The target is a DUF2914 domain-containing protein from Campylobacterales.

Target sequence: MKKILLFMLLLSLSLFAQENKPEVDCLILEDENSIICKYILSRETTDKNITFEWIDPEGNVSRTKDVVVLSNHGSAYDFRYINGRQKGIWTFRVIDNNQIYKTEFEIK

Starting nanobody, numbered sequentially along the chain: QVQLQESGGGLVQPGGSLRLSCAASGYTSRAGAMNWVRQAPGEGREWVSGIVAALDLTYYADSVKGRFTIARDNVKNTLYLLMDSLKSDDTAVYYCARPKSGSTPYSGYDYWGQGTQVTVSS

Modelled complex:
């Protein structure tokens, strides 16, 4: 009985922790010479306005994209082609009300 | 240039099922969303479902969630919509469409197919 109770407790903690974390991640598609970035967020009952910013290795904002996440949806994305872009560490930044989330990727 | 051709529409009774296909020719990116959009007679176009294959993300309008399934075969470059538990309100011409750019699947389309008619009637 104690092992079953501990297992149930661990399951509930895991579900609780996942509910509270937005996710920002980028994936390089080498075969398509492109980079795609996603923002995963908690679903809300109303539409939400967010902003994406692509920041180049020199710290300049290379692209700004305003996005509406419809009510009861939990993700948004943007993509760009890699050709001709500055090599180095880039930042994909998400502005969601007063919160900022970001991740880095490298164009080699 | 991308060309999109829908097929698989038809007449079906309420509660029935259909599978729609959209064959894409020309270059298609896994980064761009692909979508199903429908238009009932005398109404505006309504977004139904979308998929971003590169991210394994699927999206559904509330009106079809739980009844419709979107899938993409990247090898055949073909988009599918499996429609179950069809209702009379699902009667429409169904189009596959691609957005002008990334962001979300439910805004801005620059490539459209010719459409396939789905009719749900008893």

All structures and outcomes here were computed predictions, and none was measured in a laboratory.

The first swap, L55R in the binder's CDR2, reduced predicted binding. L55 had rested against the target's I36, K38 and Y77, and with arginine there the binder could not be placed reliably. A positive charge probably suited neither the greasy I36 nor the like charge of K38.

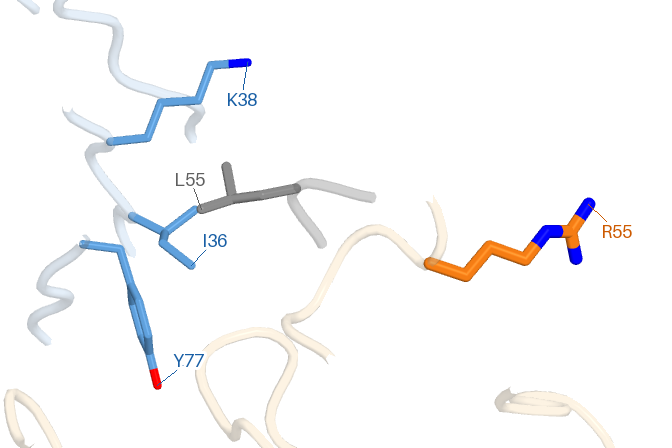
L55R laid onto the earlier design's pose, with the old side chain in gray, the new one in orange and target residues I36, K38 and Y77 in blue. Here and below, any dashes link polar atoms that lie close in one sampled model; the text follows the consensus of the predictions, so the two can differ.

V52Y, also in CDR2, was predicted to destabilize the complex. The compact valine had sat against the target's Y77, whereas the variant had no dependable binding geometry. Aromatic rings can pair well, but this spot may have lacked room for another.

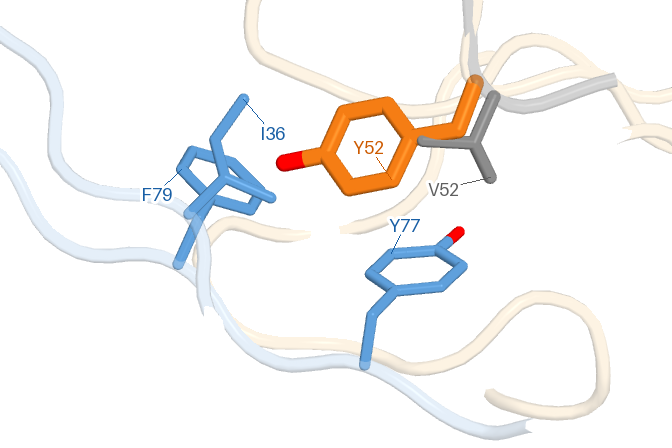
V52Y beside target residues I36, Y77 and F79.

L55D was predicted to be harmful. Aspartate might in principle have paired with the target's K38, yet no convincing complex emerged. Since both charges fared poorly here, leucine's value probably lay in its nonpolar contact with the target's I36, Y77 and the hydrocarbon stem of K38.

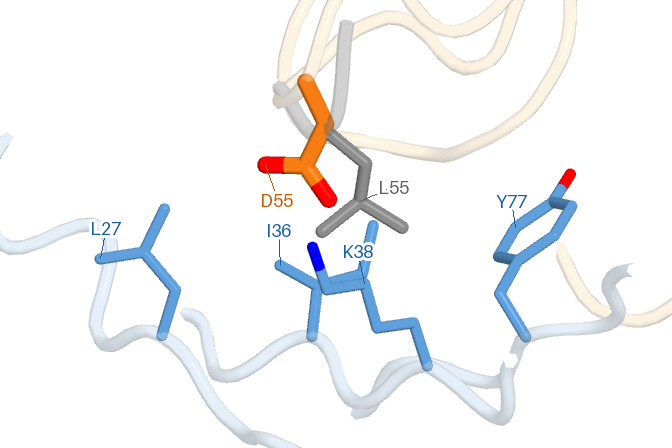
L55D laid onto the earlier design's pose, with target residues L27, I36, K38 and Y77.

Predicted binding was reduced by V52R, which replaced the valine touching the target's Y77 and left the binder's placement uncertain. Arginine and tyrosine differ chemically, but both are much larger and more polar than valine, which suggested a preference for a small nonpolar side chain.

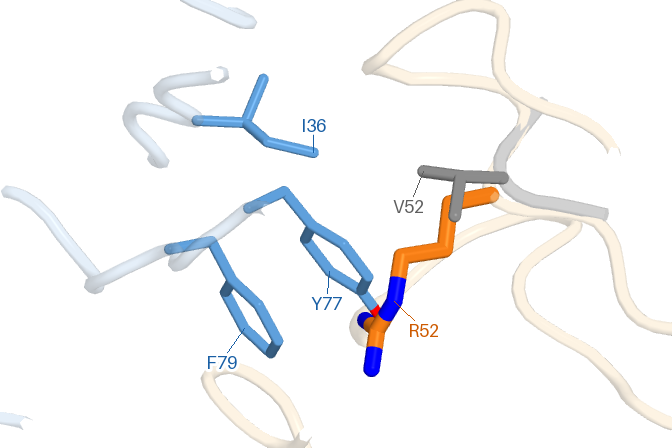
V52R with target residues I36, Y77 and F79.

In CDR1, G32A left predicted binding unchanged. Glycine had only grazed the target's Y77 and F79, and alanine made fuller contact with F79. An added contact thus did not guarantee a gain, and the starting design remained the incumbent, the best so far.

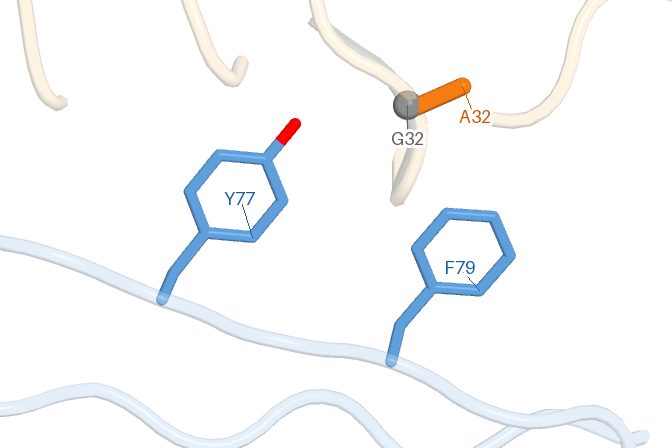
G32A next to target residues Y77 and F79.

Y27K, in the same loop, improved predicted binding. Tyrosine had merely brushed the target's Y81, and lysine made no lasting contact. Elsewhere, the binder's R30 gave up its salt bridges to target D31 and E32 and settled against F79. The backbone of binder A31 gained a hydrogen bond to target E32, and binder S103 met target V67. The benefit was therefore probably indirect, perhaps a change in how the loops sat. This variant became the incumbent.

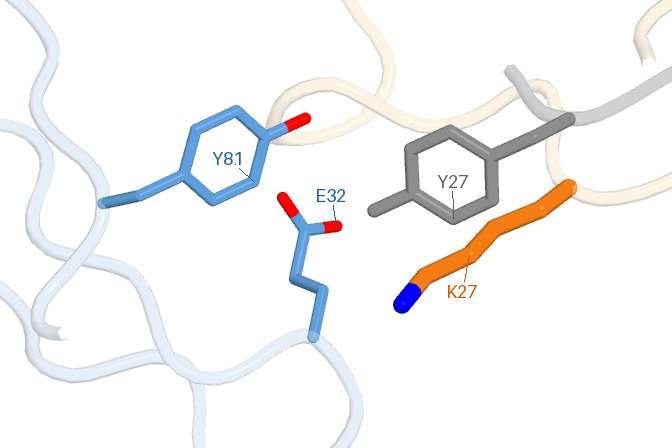
Y27K with target residues E32 and Y81.

The CDR3 swap P99L was predicted to diminish binding. Proline and leucine alike only skimmed the target's Y77. However, binder R30 left target F79 and returned to its salt bridges with D31 and E32, while binder S103 lost target V67. Proline restricts the backbone, so it may have supported a useful loop shape.

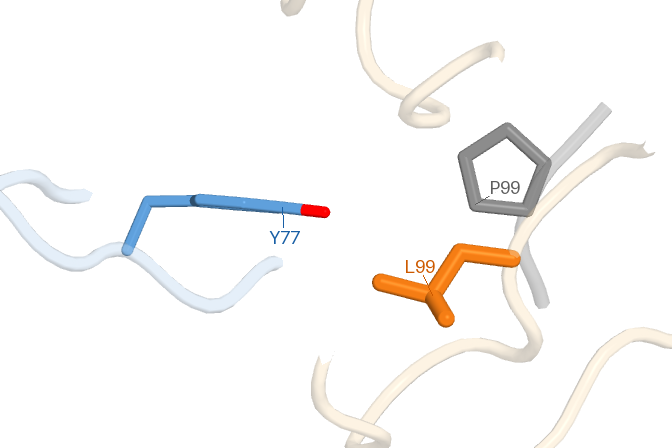
P99L near target residue Y77.

S103N, further along CDR3, was predicted to be harmful. Serine had lain against the target's K65 and V67, whereas asparagine contacted D78 and formed a hydrogen bond with it. That bond apparently did not repay the loss, perhaps because polar groups must give up bonds to water in order to pair.

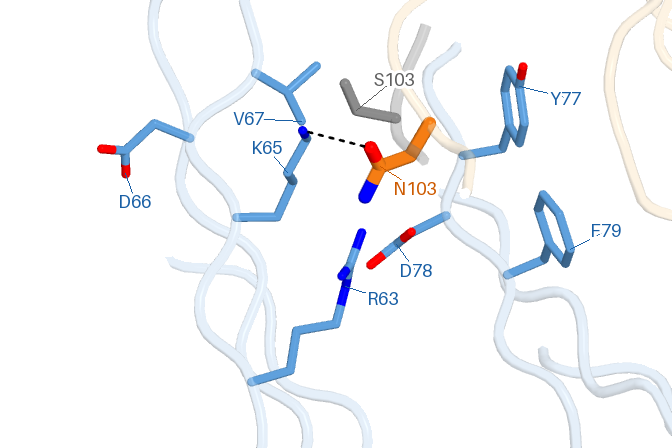
S103N among target residues including K65, V67, Y77 and D78.

With Y59P in CDR2, predicted binding was greatly reduced. Tyrosine had leaned on the target's H73 and hydrogen-bonded to S75, and the variant found no trustworthy placement. Proline removed both ring and hydroxyl and may also have distorted the backbone, effects that this swap could not separate.

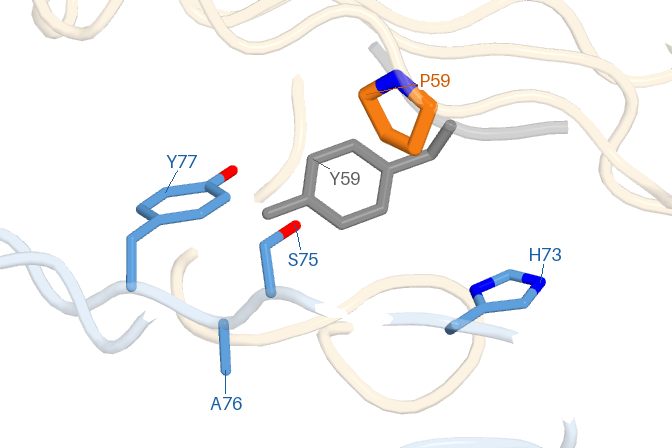
Y59P with target residues H73, S75, A76 and Y77.

R30Y in CDR1 was predicted to destabilize the complex. The incumbent's arginine lay against the target's F79, but with tyrosine the binding arrangement became unclear. A rigid ring may have fitted less readily than arginine's flexible chain.

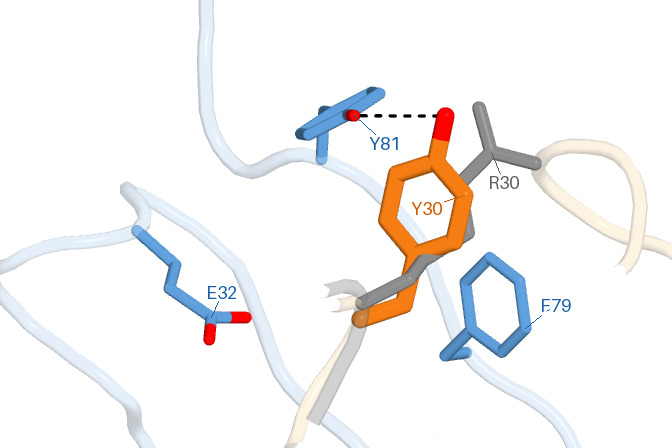
R30Y beside target residues E32, F79 and Y81.

L55Q was predicted to diminish binding sharply. In the incumbent, this CDR2 leucine contacted the target's I36 and K38, and glutamine yielded no well-defined complex. Because glutamine is neutral, charge alone could not explain the results at this position. Loss of a hydrophobic side chain fitted all three swaps.

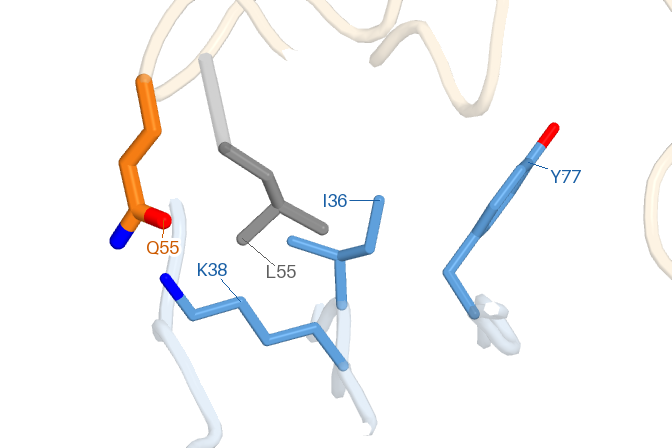
L55Q laid onto the earlier design's pose, with target residues I36, K38 and Y77.

T58K in CDR2 was predicted to be harmless but brought no gain. Threonine had made no consistent target contact, and lysine only just reached the target's H73. Binder S103 also lost its contact with target V67, at no evident net cost. The swap was not kept.

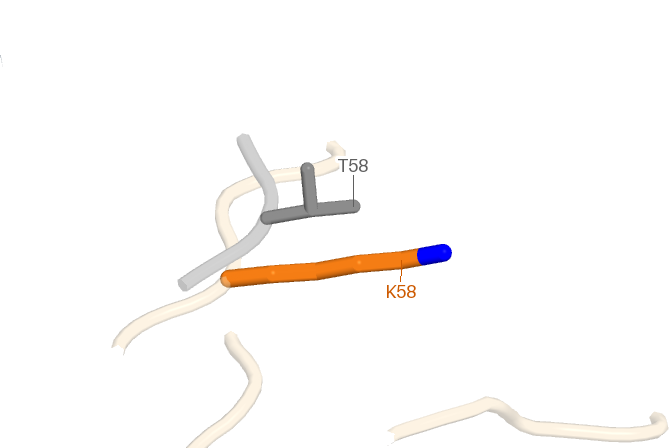
T58K, with no target residue close enough to be drawn.

R30S reduced predicted binding. Serine kept this CDR1 position in contact with the target's F79 and added a hydrogen bond to E32, while binder T104 replaced S103 against target V67. These contacts did not readily explain the decline. With R30Y, the result suggested that arginine's reach or charge mattered near the target's acidic D31 and E32.

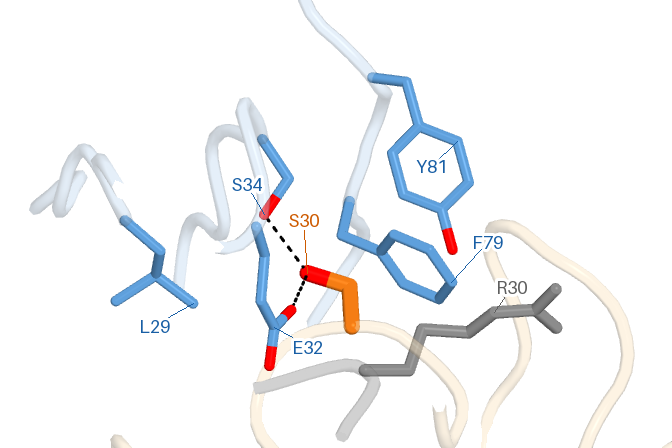
R30S among target residues L29, E32, S34, F79 and Y81.

In CDR2, A54Y was predicted to be harmful. Alanine's methyl group had nestled against the target's L29, and the variant could not be positioned with confidence. As at binder position 52, a large side chain may have crowded a close fit.

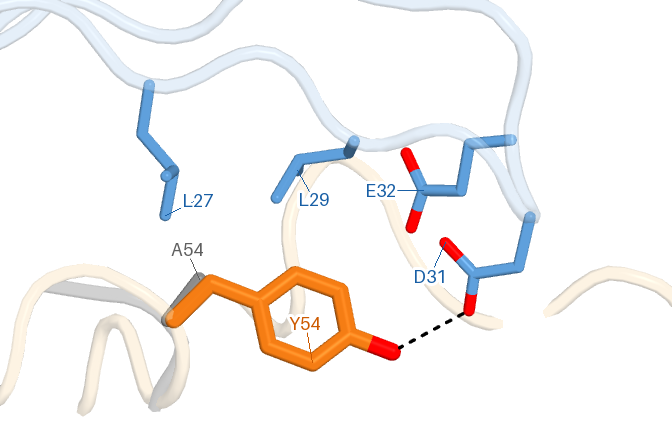
A54Y with target residues L27, L29, D31 and E32.

T104Q in CDR3 was predicted to boost binding. Threonine had made only glancing contact with the target's V67, V68 and Y77. Glutamine fitted against V67, A76 and Y77 and hydrogen-bonded to the backbone of Y77. Its binder neighbors shifted too: S103 traded contact with target V67 for a hydrogen bond from its own backbone to Y77, P105 came against Y77, and Y106 bonded to the backbone of target V68. The longer side chain and its amide plausibly anchored the loop along the target's strands. T104Q joined Y27K in the incumbent.

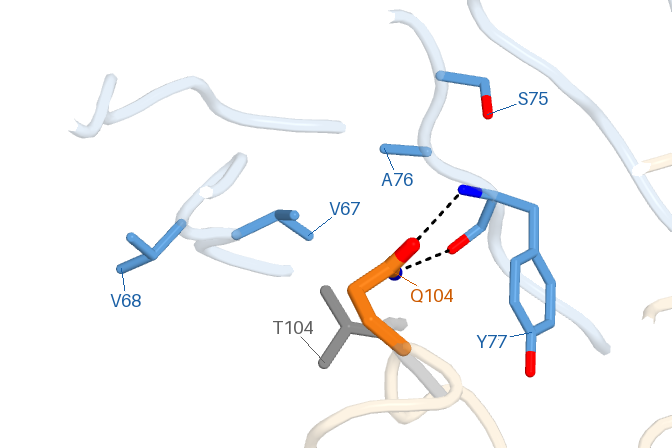
T104Q with target residues V67, V68, S75, A76 and Y77.

The CDR2 swap Y59T was predicted to destabilize the complex severely. Tyrosine had pressed against the target's H73 and S75 and hydrogen-bonded to S75, while threonine scarcely reached either. The binder also lost the contacts of L55 and P105 with target Y77, along with the bond from Q104 to its backbone. Threonine has a hydroxyl and lacks proline's backbone constraint, so the missing aromatic ring and its reach offered the simplest account of both swaps at position 59.

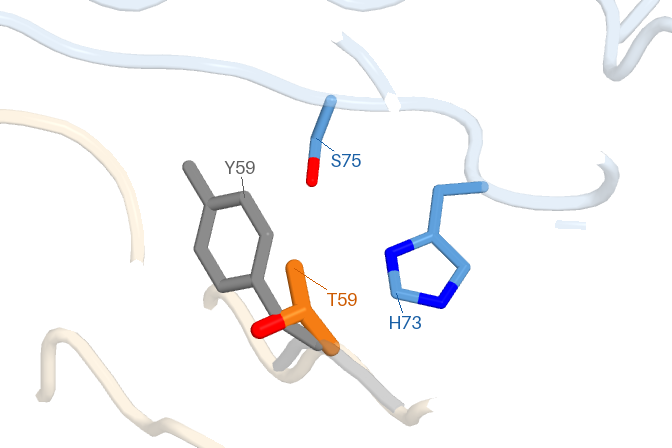
Y59T with the old binder laid onto the new pose, showing target residues H73 and S75.

S107E in CDR3 was predicted to be helpful. Serine had no persistent target contact, and glutamate lightly touched the target's K65. Attraction between opposite charges was a plausible reason, although no salt bridge was seen. The swap was carried into the incumbent.

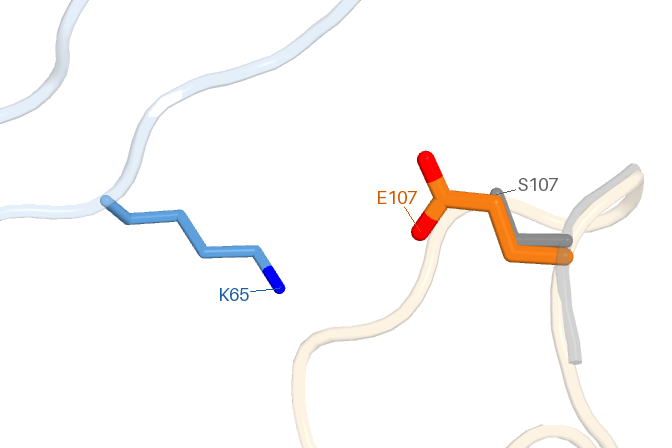
S107E near target residue K65.

The best design overall combined Y27K, T104Q and S107E. Its predicted binding was greatly improved over the start, and its interface was modelled with moderate confidence.

Final sequence: QVQLQESGGGLVQPGGSLRLSCAASGKTSRAGAMNWVRQAPGEGREWVSGIVAALDLTYYADSVKGRFTIARDNVKNTLYLLMDSLKSDDTAVYYCARPKSGSQPYEGYDYWGQGTQVTVSS

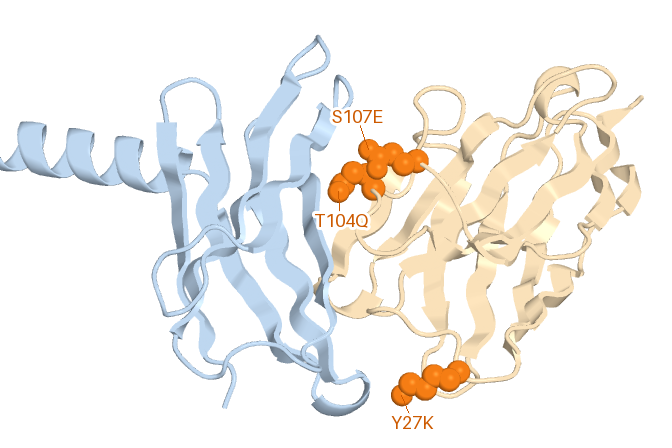
The whole final complex, with the target in pale blue, the binder in pale orange and the side chains that differ from the start as orange spheres.

For this target, the predictions favored a binder that covered the strand surface around I36, Y77 and F79 with closely fitting nonpolar groups. In CDR2, that meant a compact V52 against target Y77, a small A54 against target L29 and a hydrophobic L55 across target I36, K38 and Y77. Binder position 59 called for tyrosine, whose ring and hydroxyl could reach target H73 and S75.

In CDR1, the favored arrangement had S29 and the backbone of A31 hydrogen-bonded to target E32, with A31 also covering target I36 and F79. Arginine was preferred at binder position 30, where it finally lay on target F79 and bonded to Y81. In CDR3, the predictions favored glutamine at 104, long and polar enough to reach the backbone of target Y77, with support from binder S103, P105 and Y106. They also favored binder K27, P99 and E107, despite little or no direct contact.

The swaps to avoid, by these predictions, were bulky residues at binder positions 52 and 54, charged or polar ones at 55, asparagine at 103, and those that removed R30, P99 or especially Y59. An extra contact or hydrogen bond was not enough on its own to improve predicted binding, so each swap had to be judged by its effect on the whole interface.